# Mutating a minibinder against 6-carboxy-5,6,7,8-tetrahydropterin synthase

The target is 6-carboxy-5,6,7,8-tetrahydropterin synthase from Bacteroidota.

Target sequence: MMQITKIFRFEMAHAIHGYDGPCKHIHGHSYILHVTVSGYHTQQNYLPAPGFIMDFKALKKIVQQHIIQQFDHALLLSGEFIANNPASNSHNNLMLFPAEPTAENLLIFIRNTLQEHLPKEVHLKSLLLYETNDAYAAWYND

Starting binder: QNEALEKILEIIREISRLYQKNPGYSDKLYRIFFRKFNEFQRKYAEASGDSSADSEDFLEEKAAYLEELLEELKEFIRKQ

Computed backbone of the complex, before any changes:
Amino acid sequence: MMQITKIFRFEMAHAIHGYDGPCKHIHGHSYILHVTVSGYHTQQNYLPAPGFIMDFKALKKIVQQHIIQQFDHALLLSGEFIANNPASNSHNNLMLFPAEPTAENLLIFIRNTLQEHLPKEVHLKSLLLYETNDAYAAWYND
Amino acid sequence: QNEALEKILEIIREISRLYQKNPGYSDKLYRIFFRKFNEFQRKYAEASGDSSADSEDFLEEKAAYLEELLEELKEFIRKQ
Repeated sequence: MMQITKIFRFEMAHAIHGYDGPCKHIHGHSYILHVTVSGYHTQQNYLPAPGFIMDFKALKKIVQQHIIQQFDHALLLSGEFIANNPASNSHNNLMLFPAEPTAENLLIFIRNTLQEHLPKEVHLKSLLLYETNDAYAAWYND
Repeated sequence: QNEALEKILEIIREISRLYQKNPGYSDKLYRIFFRKFNEFQRKYAEASGDSSADSEDFLEEKAAYLEELLEELKEFIRKQ
């Protein structure tokens, strides 16, 4: 199955409530998101005109509009974190996320959002989200 | 005691409860929250250019905006 991947970057701060470790404090990452899509067609021959599974500019536009603009330069916190850390409300870029904003929960949000907005002929195959160069969370559409 | 801050925290708890009660719609609720609240936060940043940004008046404005936003989120759920 032929696939294409586009890579996105955004800066985001977060904290995780109910976890006894460094993540319990507000901190930031330079995230790297890999979005991989495929077509539903069998590709034994050349693709028909225009020859793309999807235009990279079109994929960029959808992901920028529906994912990156929401997270870039934001502080994502759960209601539980804010309730237990009321000083966090002083941040002008605060966004109330509906779960603990772990890499896994961000991927769940990203998957659900992209499955809603990608064209019907485009299949979302995988998402990888790096918080650091050495570690990532992944979702695969089996 | 900052009454405006207390109100803000109360509204945040209400929005968080709305997310928890409606797990099938929490992504859409968050997208509405982001769009509306980001508009407020941009206005707030502009208004604070020359004077103090964290006055009681701004906290009261934030509380009022969040209260209105909570009602919009509730209305979205009622229509589902």

All structures and outcomes here are computed, and none has been confirmed by experiment.

## Round 1: F33A

What happens when the binder's Phe33, in helix 2, shrinks to alanine? The calculation is indifferent, and the starting design remains the parent. The ring lies against the target's Met95 and Leu96, whereas alanine only grazes Met95. New packing by binder Phe37 against target Asn92 and Asn93 may compensate.

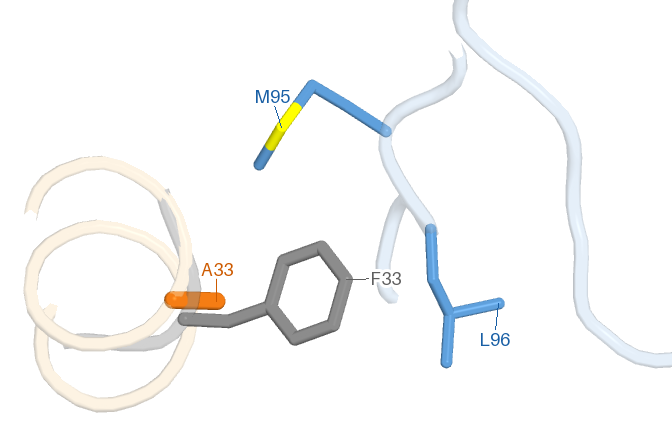
F33A beside target Met95 and Leu96, with the old side chain gray, the new one orange and target residues blue. Each close-up shows one of several predicted models, with close polar atoms joined by dashes; the text follows the consensus of the predictions, so the two can differ.

## Round 2: D27L, R31K, Y44L, K62D

How does the binder respond to these changes in helices 2 and 3? They are strongly disfavored by the calculation and are dropped. In the parent, Asp27 hydrogen-bonds to target Asn112, Arg31 forms a salt bridge with target Glu116, and Lys62 hydrogen-bonds to target Asn89; Tyr44 has no lasting contact. The variant cannot be placed reliably, perhaps because several polar links are disturbed at once.

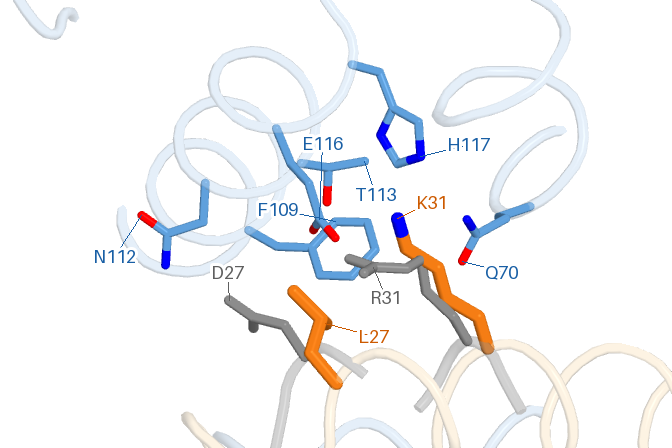
R31K and D27L, overlaid on the parent's pose, near target Phe109, Asn112, Thr113 and Glu116.

## Round 3: Q20V

What does valine do at position 20 of helix 1? It is disfavored by the calculation, so glutamine stays. Gln20 only brushes target Pro98, and valine makes no consistent contact. So small a difference explains little, though valine's poorer fit to helices may matter.

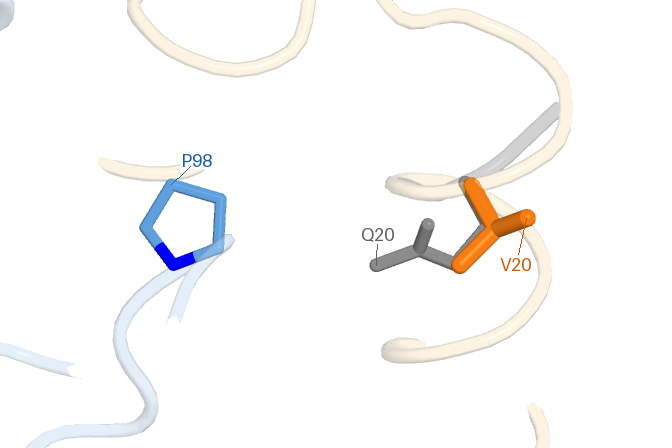
Q20V near target Pro98.

## Round 4: F34I

Can isoleucine stand in for Phe34 in helix 2? The calculation disfavors the swap, and the parent is unchanged. Phe34 rests against the target's Gln69, Gln70 and Met95, while the variant has no dependable binding geometry. A shorter, branched side chain probably cannot cover the same surface as the flat ring.

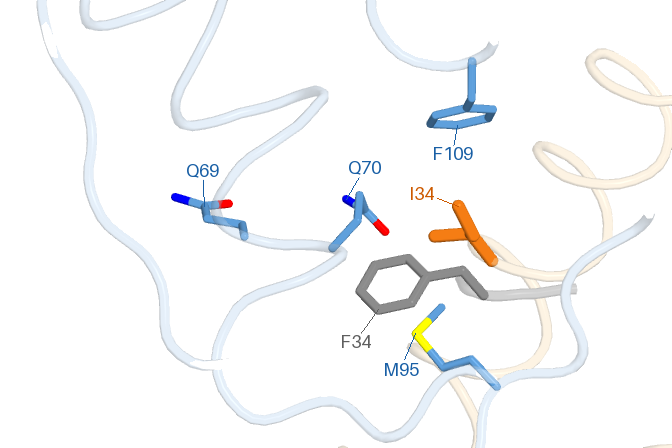
F34I with target Gln69, Gln70, Met95 and Phe109.

## Round 5: I12F, Y19F, S26L

What follows from making helices 1 and 2 more hydrophobic? This set is disfavored by the calculation and discarded. In the parent, Ile12 fits against target Ile82 and Leu96, Tyr19 hydrogen-bonds to the Leu96 backbone, and Ser26 touches target Pro98. The variant's placement is uncertain; extra bulk or the missing tyrosine hydroxyl could be responsible.

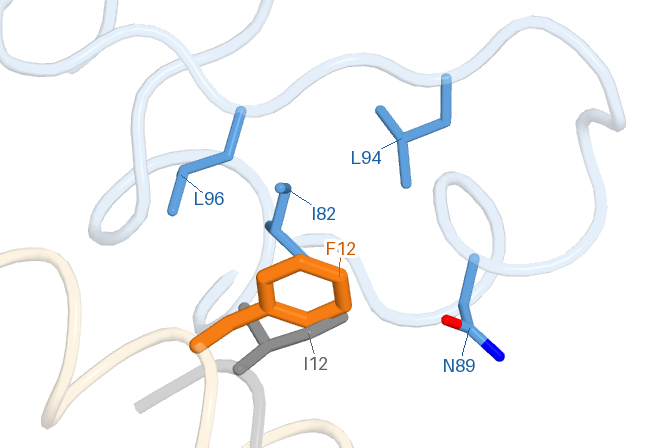
I12F among target Ile82, Asn89, Leu94 and Leu96.

## Round 6: R42K

Does it matter which positive residue occupies position 42 in helix 2? Lysine is favored by the calculation, and this variant becomes the parent. Neither side chain keeps contact with the target. Binder Gln20 gains a hydrogen bond to the backbone of target Pro98, but the contacts do not show why.

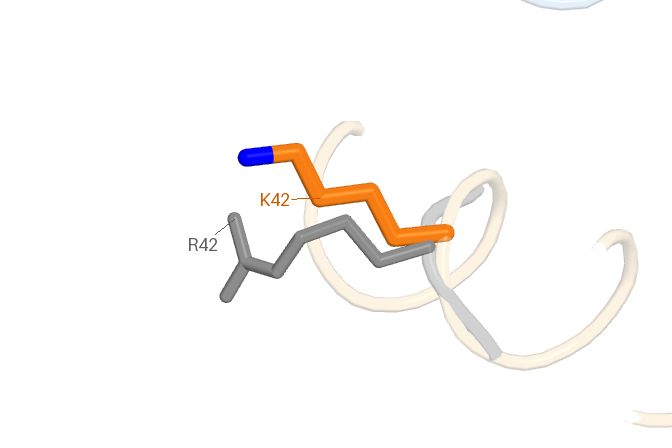
R42K, with no target residue close enough to be drawn.

## Round 7: Y19F, D27H, Q41L

How do these substitutions in helices 1 and 2 fare together? The calculation strongly disfavors them, and none is kept. Phe19 and Leu41 lack the polar groups that let Tyr19 and Gln41 hydrogen-bond to the target backbone, at Leu96 and at Asn92 and Leu94 respectively. His27 also replaces the partner of target Asn112. With no trustworthy model of the complex, the cause stays open.

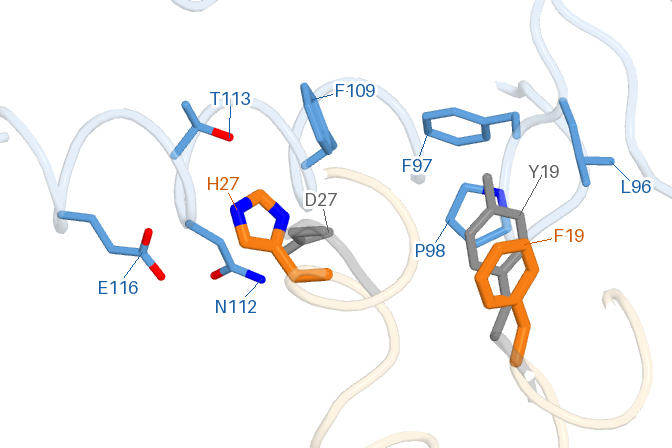
D27H and Y19F with target Leu96, Phe97, Pro98, Phe109, Asn112 and Glu116.

## Round 8: D27H, F37Q

What if D27H comes with glutamine at position 37, also in helix 2? The pair is favored by the calculation and carried forward. His27 gives up aspartate's hydrogen bond to target Asn112 but forms one to Glu116, and packs against Phe109, Asn112 and Thr113. Where Phe37 hardly reached target Leu94, Gln37 hydrogen-bonds to the Asn92 backbone and leans on Met95.

Binder Lys28 also gains a salt bridge to Glu116. Removing a negative charge near that glutamate plausibly helps, though neither mutation is tested alone.

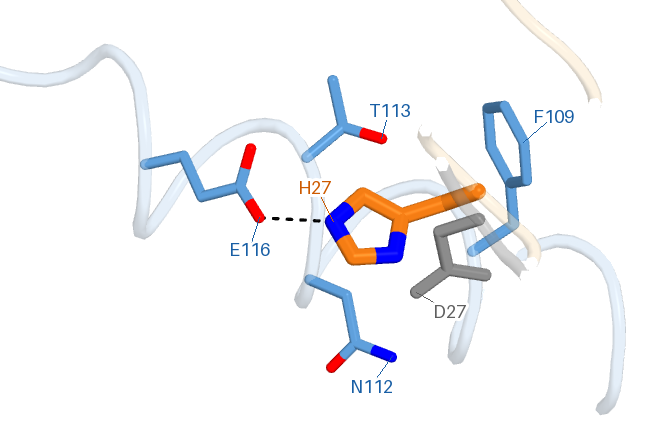
D27H facing target Phe109, Asn112, Thr113 and Glu116.

## Round 9: I8V, S52E, F58Y

What comes of changing helix 1, a loop and helix 3 together? The calculation favors the combination, making it the new parent. Val8 touches target Asn89 as isoleucine did, and position 52 still has no stable contact. Tyr58 only skims the target's Asn89 to Asn92 stretch, where phenylalanine packed against Ser90 and Asn92. These contacts do not account for the gain.

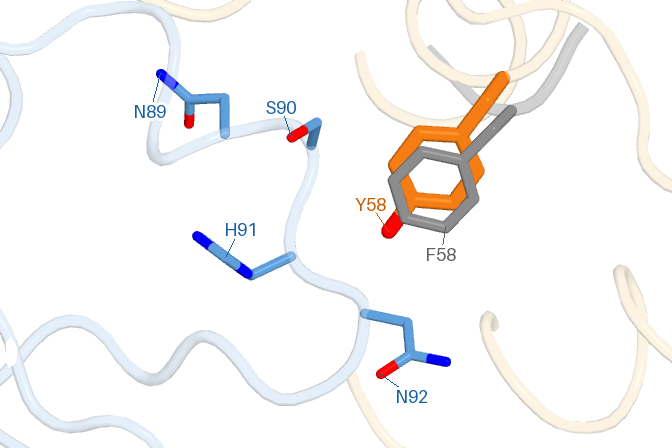
F58Y beside target Asn89, Ser90, His91 and Asn92.

## Round 10: H27Q, R31A, N38S, Y58F

How do smaller residues in helix 2 fare alongside a return to Phe58? They are favored by the calculation, and all four mutations pass into the parent. Gln27 still packs against target Phe109 and Asn112, and Phe58 again meets Ser90 and Asn92. Ser38 loses a faint touch on target Met95.

The links from positions 27 and 31 to target Glu116 disappear, so they seem dispensable. Binder Tyr30 now packs against target Gln70, possibly using room vacated by Arg31.

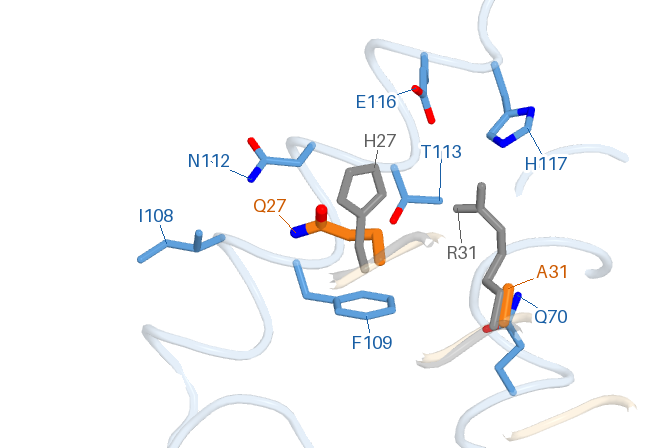
H27Q and R31A near target Gln70, Phe109, Asn112 and Glu116.

## Round 11: L5I, Y19F, A31S

What is the effect of these conservative changes in helices 1 and 2? They are heavily disfavored by the calculation and set aside. Ile5 keeps leucine's contacts with target Pro86 and Asn89, and Ser31 loses only a light touch on target Gln70. Phe19, however, loses its hold on target Leu96 and Phe97, retaining just Pro98, which makes it the likeliest cause. Binder Lys28 also loses its salt bridge.

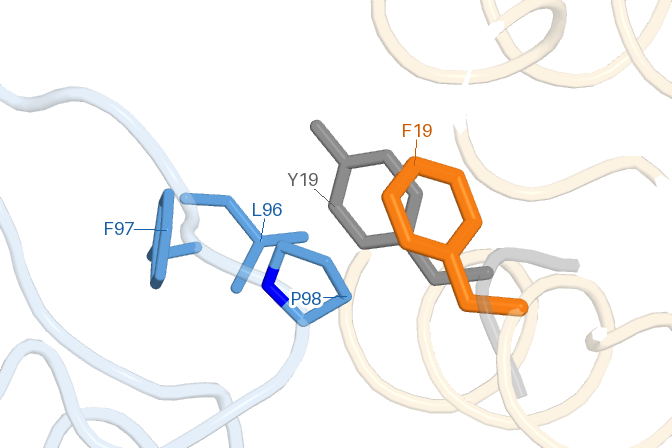
Y19F against target Leu96, Phe97 and Pro98.

## Round 12: L9I, S16V, F33Y

What do branched residues in helix 1 and a tyrosine in helix 2 bring? The calculation disfavors them by a wide margin, so the parent stands. Ile9 keeps contact with target Pro86, Val16 packs more closely on target Gly79, and Tyr33 gains a hydrogen bond to the backbone of target Leu96. Meanwhile, binder Tyr19 loses its own bond to that backbone, and Ile12 loses contact with Leu96. The new hydroxyl may be displacing a more useful partner.

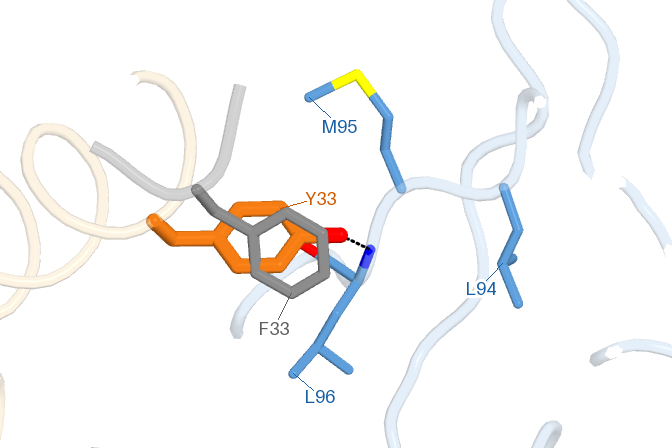
F33Y alongside target Leu94, Met95 and Leu96.

## Round 13: Y19F, Q37R, L59M

How does the design take one substitution in each helix? The variant is strongly disfavored by the calculation and goes no further. The parent's Tyr19 and Gln37 hydrogen-bond to the target backbone at Leu96 and Asn92, and Leu59 touches target Asn89. No convincing pose emerges for the variant, perhaps because both backbone anchors are altered.

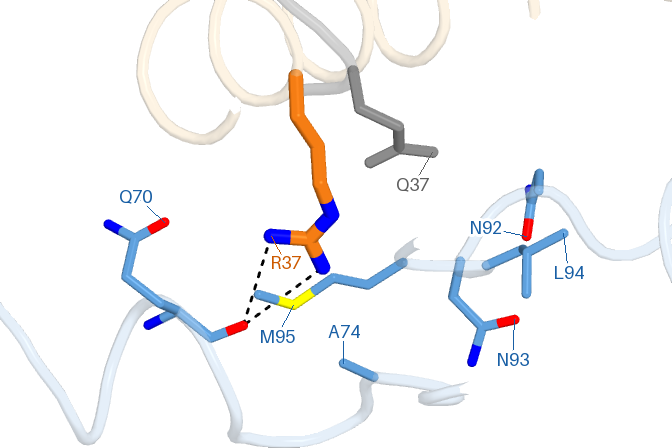
Q37R near target Asn92, Asn93, Leu94 and Met95.

## Round 14: S26L, Q41R

What happens with larger side chains at positions 26 and 41 of helix 2? The calculation sharply disfavors the pair, leaving the parent in place. Ser26 sits against target Pro98, while Gln41 by now only grazes target Asn92. The variant cannot be positioned with confidence. Leucine may crowd the proline, which would also fit round 5, but S26L is not isolated in either round.

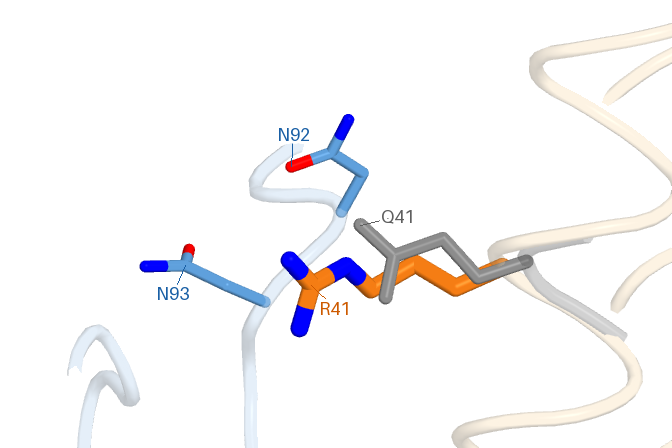
Q41R, overlaid on the parent's pose, near target Asn92 and Asn93.

## Round 15: Y19F, E52Q

How does Y19F fare when paired with a loop mutation? It is strongly disfavored by the calculation, and both changes are dropped. Gln52 loses only a marginal contact with target Asn92. Phe19 again keeps target Pro98 but loses the Leu96 hydrogen bond and the packing on Leu96 and Phe97. This is the clearest hint that the hydroxyl holds the ring in place.

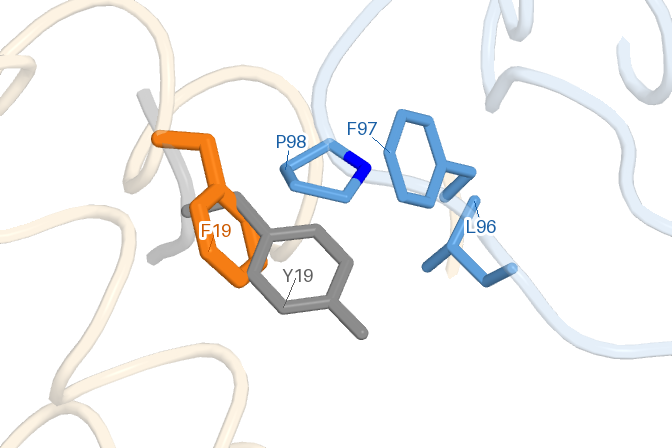
Y19F next to target Leu96, Phe97 and Pro98.

## Round 16: S16D, Q41R, L59Y

What if Q41R is joined by changes in helices 1 and 3? This combination is favored by the calculation and becomes the parent. Arg41 packs along target Asn92 and Asn93, and Tyr59 extends leucine's contact with target Asn89 to Ser90. Asp16, like serine, touches the target only lightly. Broader coverage of this polar surface may explain the gain, and arginine's acceptance here casts more suspicion on S26L in round 14.

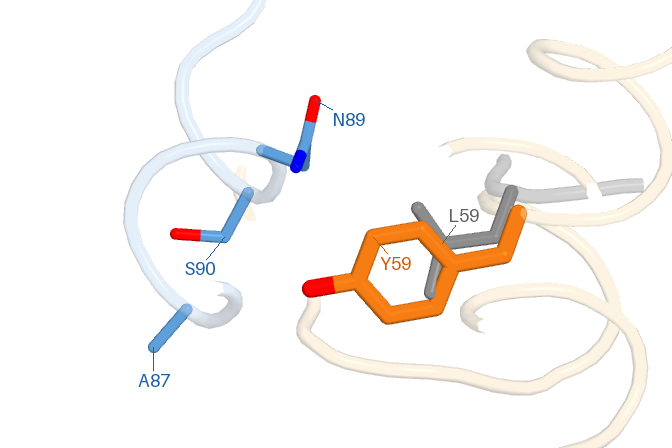
L59Y with target Ala87, Asn89 and Ser90.

## Round 17: F34I

How does isoleucine at position 34 fare in the present parent? The calculation strongly disfavors it, and Phe34 is retained. Isoleucine reaches target Gln70 and Met95 but not Gln69. Together with round 4, this suggests that the ring's reach matters more than hydrophobicity alone.

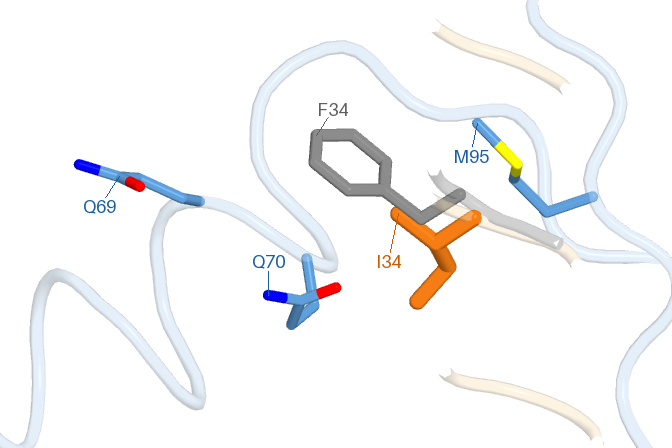
F34I beside target Gln69, Gln70 and Met95.

## What the target wants from a binder

The best design comes from round 16 and is strongly favored over the start, with a confidently predicted interface. It carries I8V, S16D, D27Q, R31A, F37Q, N38S, Q41R, R42K, S52E and L59Y.

Final binder: QNEALEKVLEIIREIDRLYQKNPGYSQKLYAIFFRKQSEFRKKYAEASGDSEADSEDFYEEKAAYLEELLEELKEFIRKQ

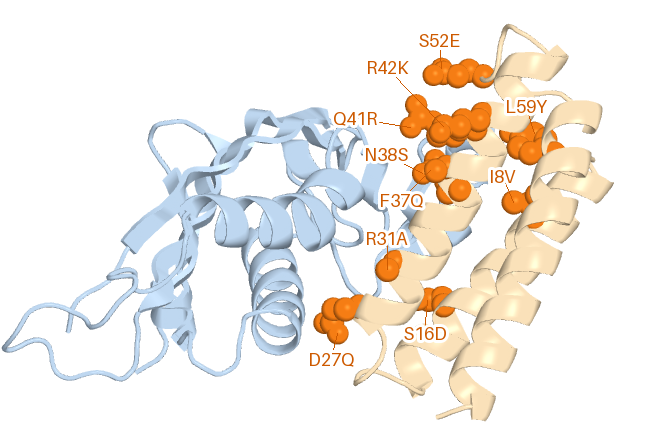
The final complex, with the target pale blue, the binder pale orange and side chains that differ from the start as orange spheres.

The predictions favor a binder that covers the target's Met95 to Pro98 segment with hydrophobic side chains and hydrogen-bonds to nearby backbone. Binder Tyr19 does both, while Ile12, Ile15, Tyr30 and Phe33 supply further packing, although Phe33 tolerates alanine in the starting design. The best-supported preference is for phenylalanine over isoleucine at binder position 34, spanning target Gln69, Gln70 and Met95.

Around this core, the favored designs use Gln37 and Arg41 at target Asn92 and Asn93, and Phe58, Tyr59 and Lys62 along the target's Asn89 to Asn92 stretch. Near target Phe109 and Glu116, they pair an uncharged polar residue at binder position 27 with Lys28, and position 31 can be small.

The predictions argue against F34I and Q20V, each tested alone. Every variant containing Y19F or S26L is also disfavored, as is the one with Tyr33, but these mutations always come with others, so their individual costs remain inferences.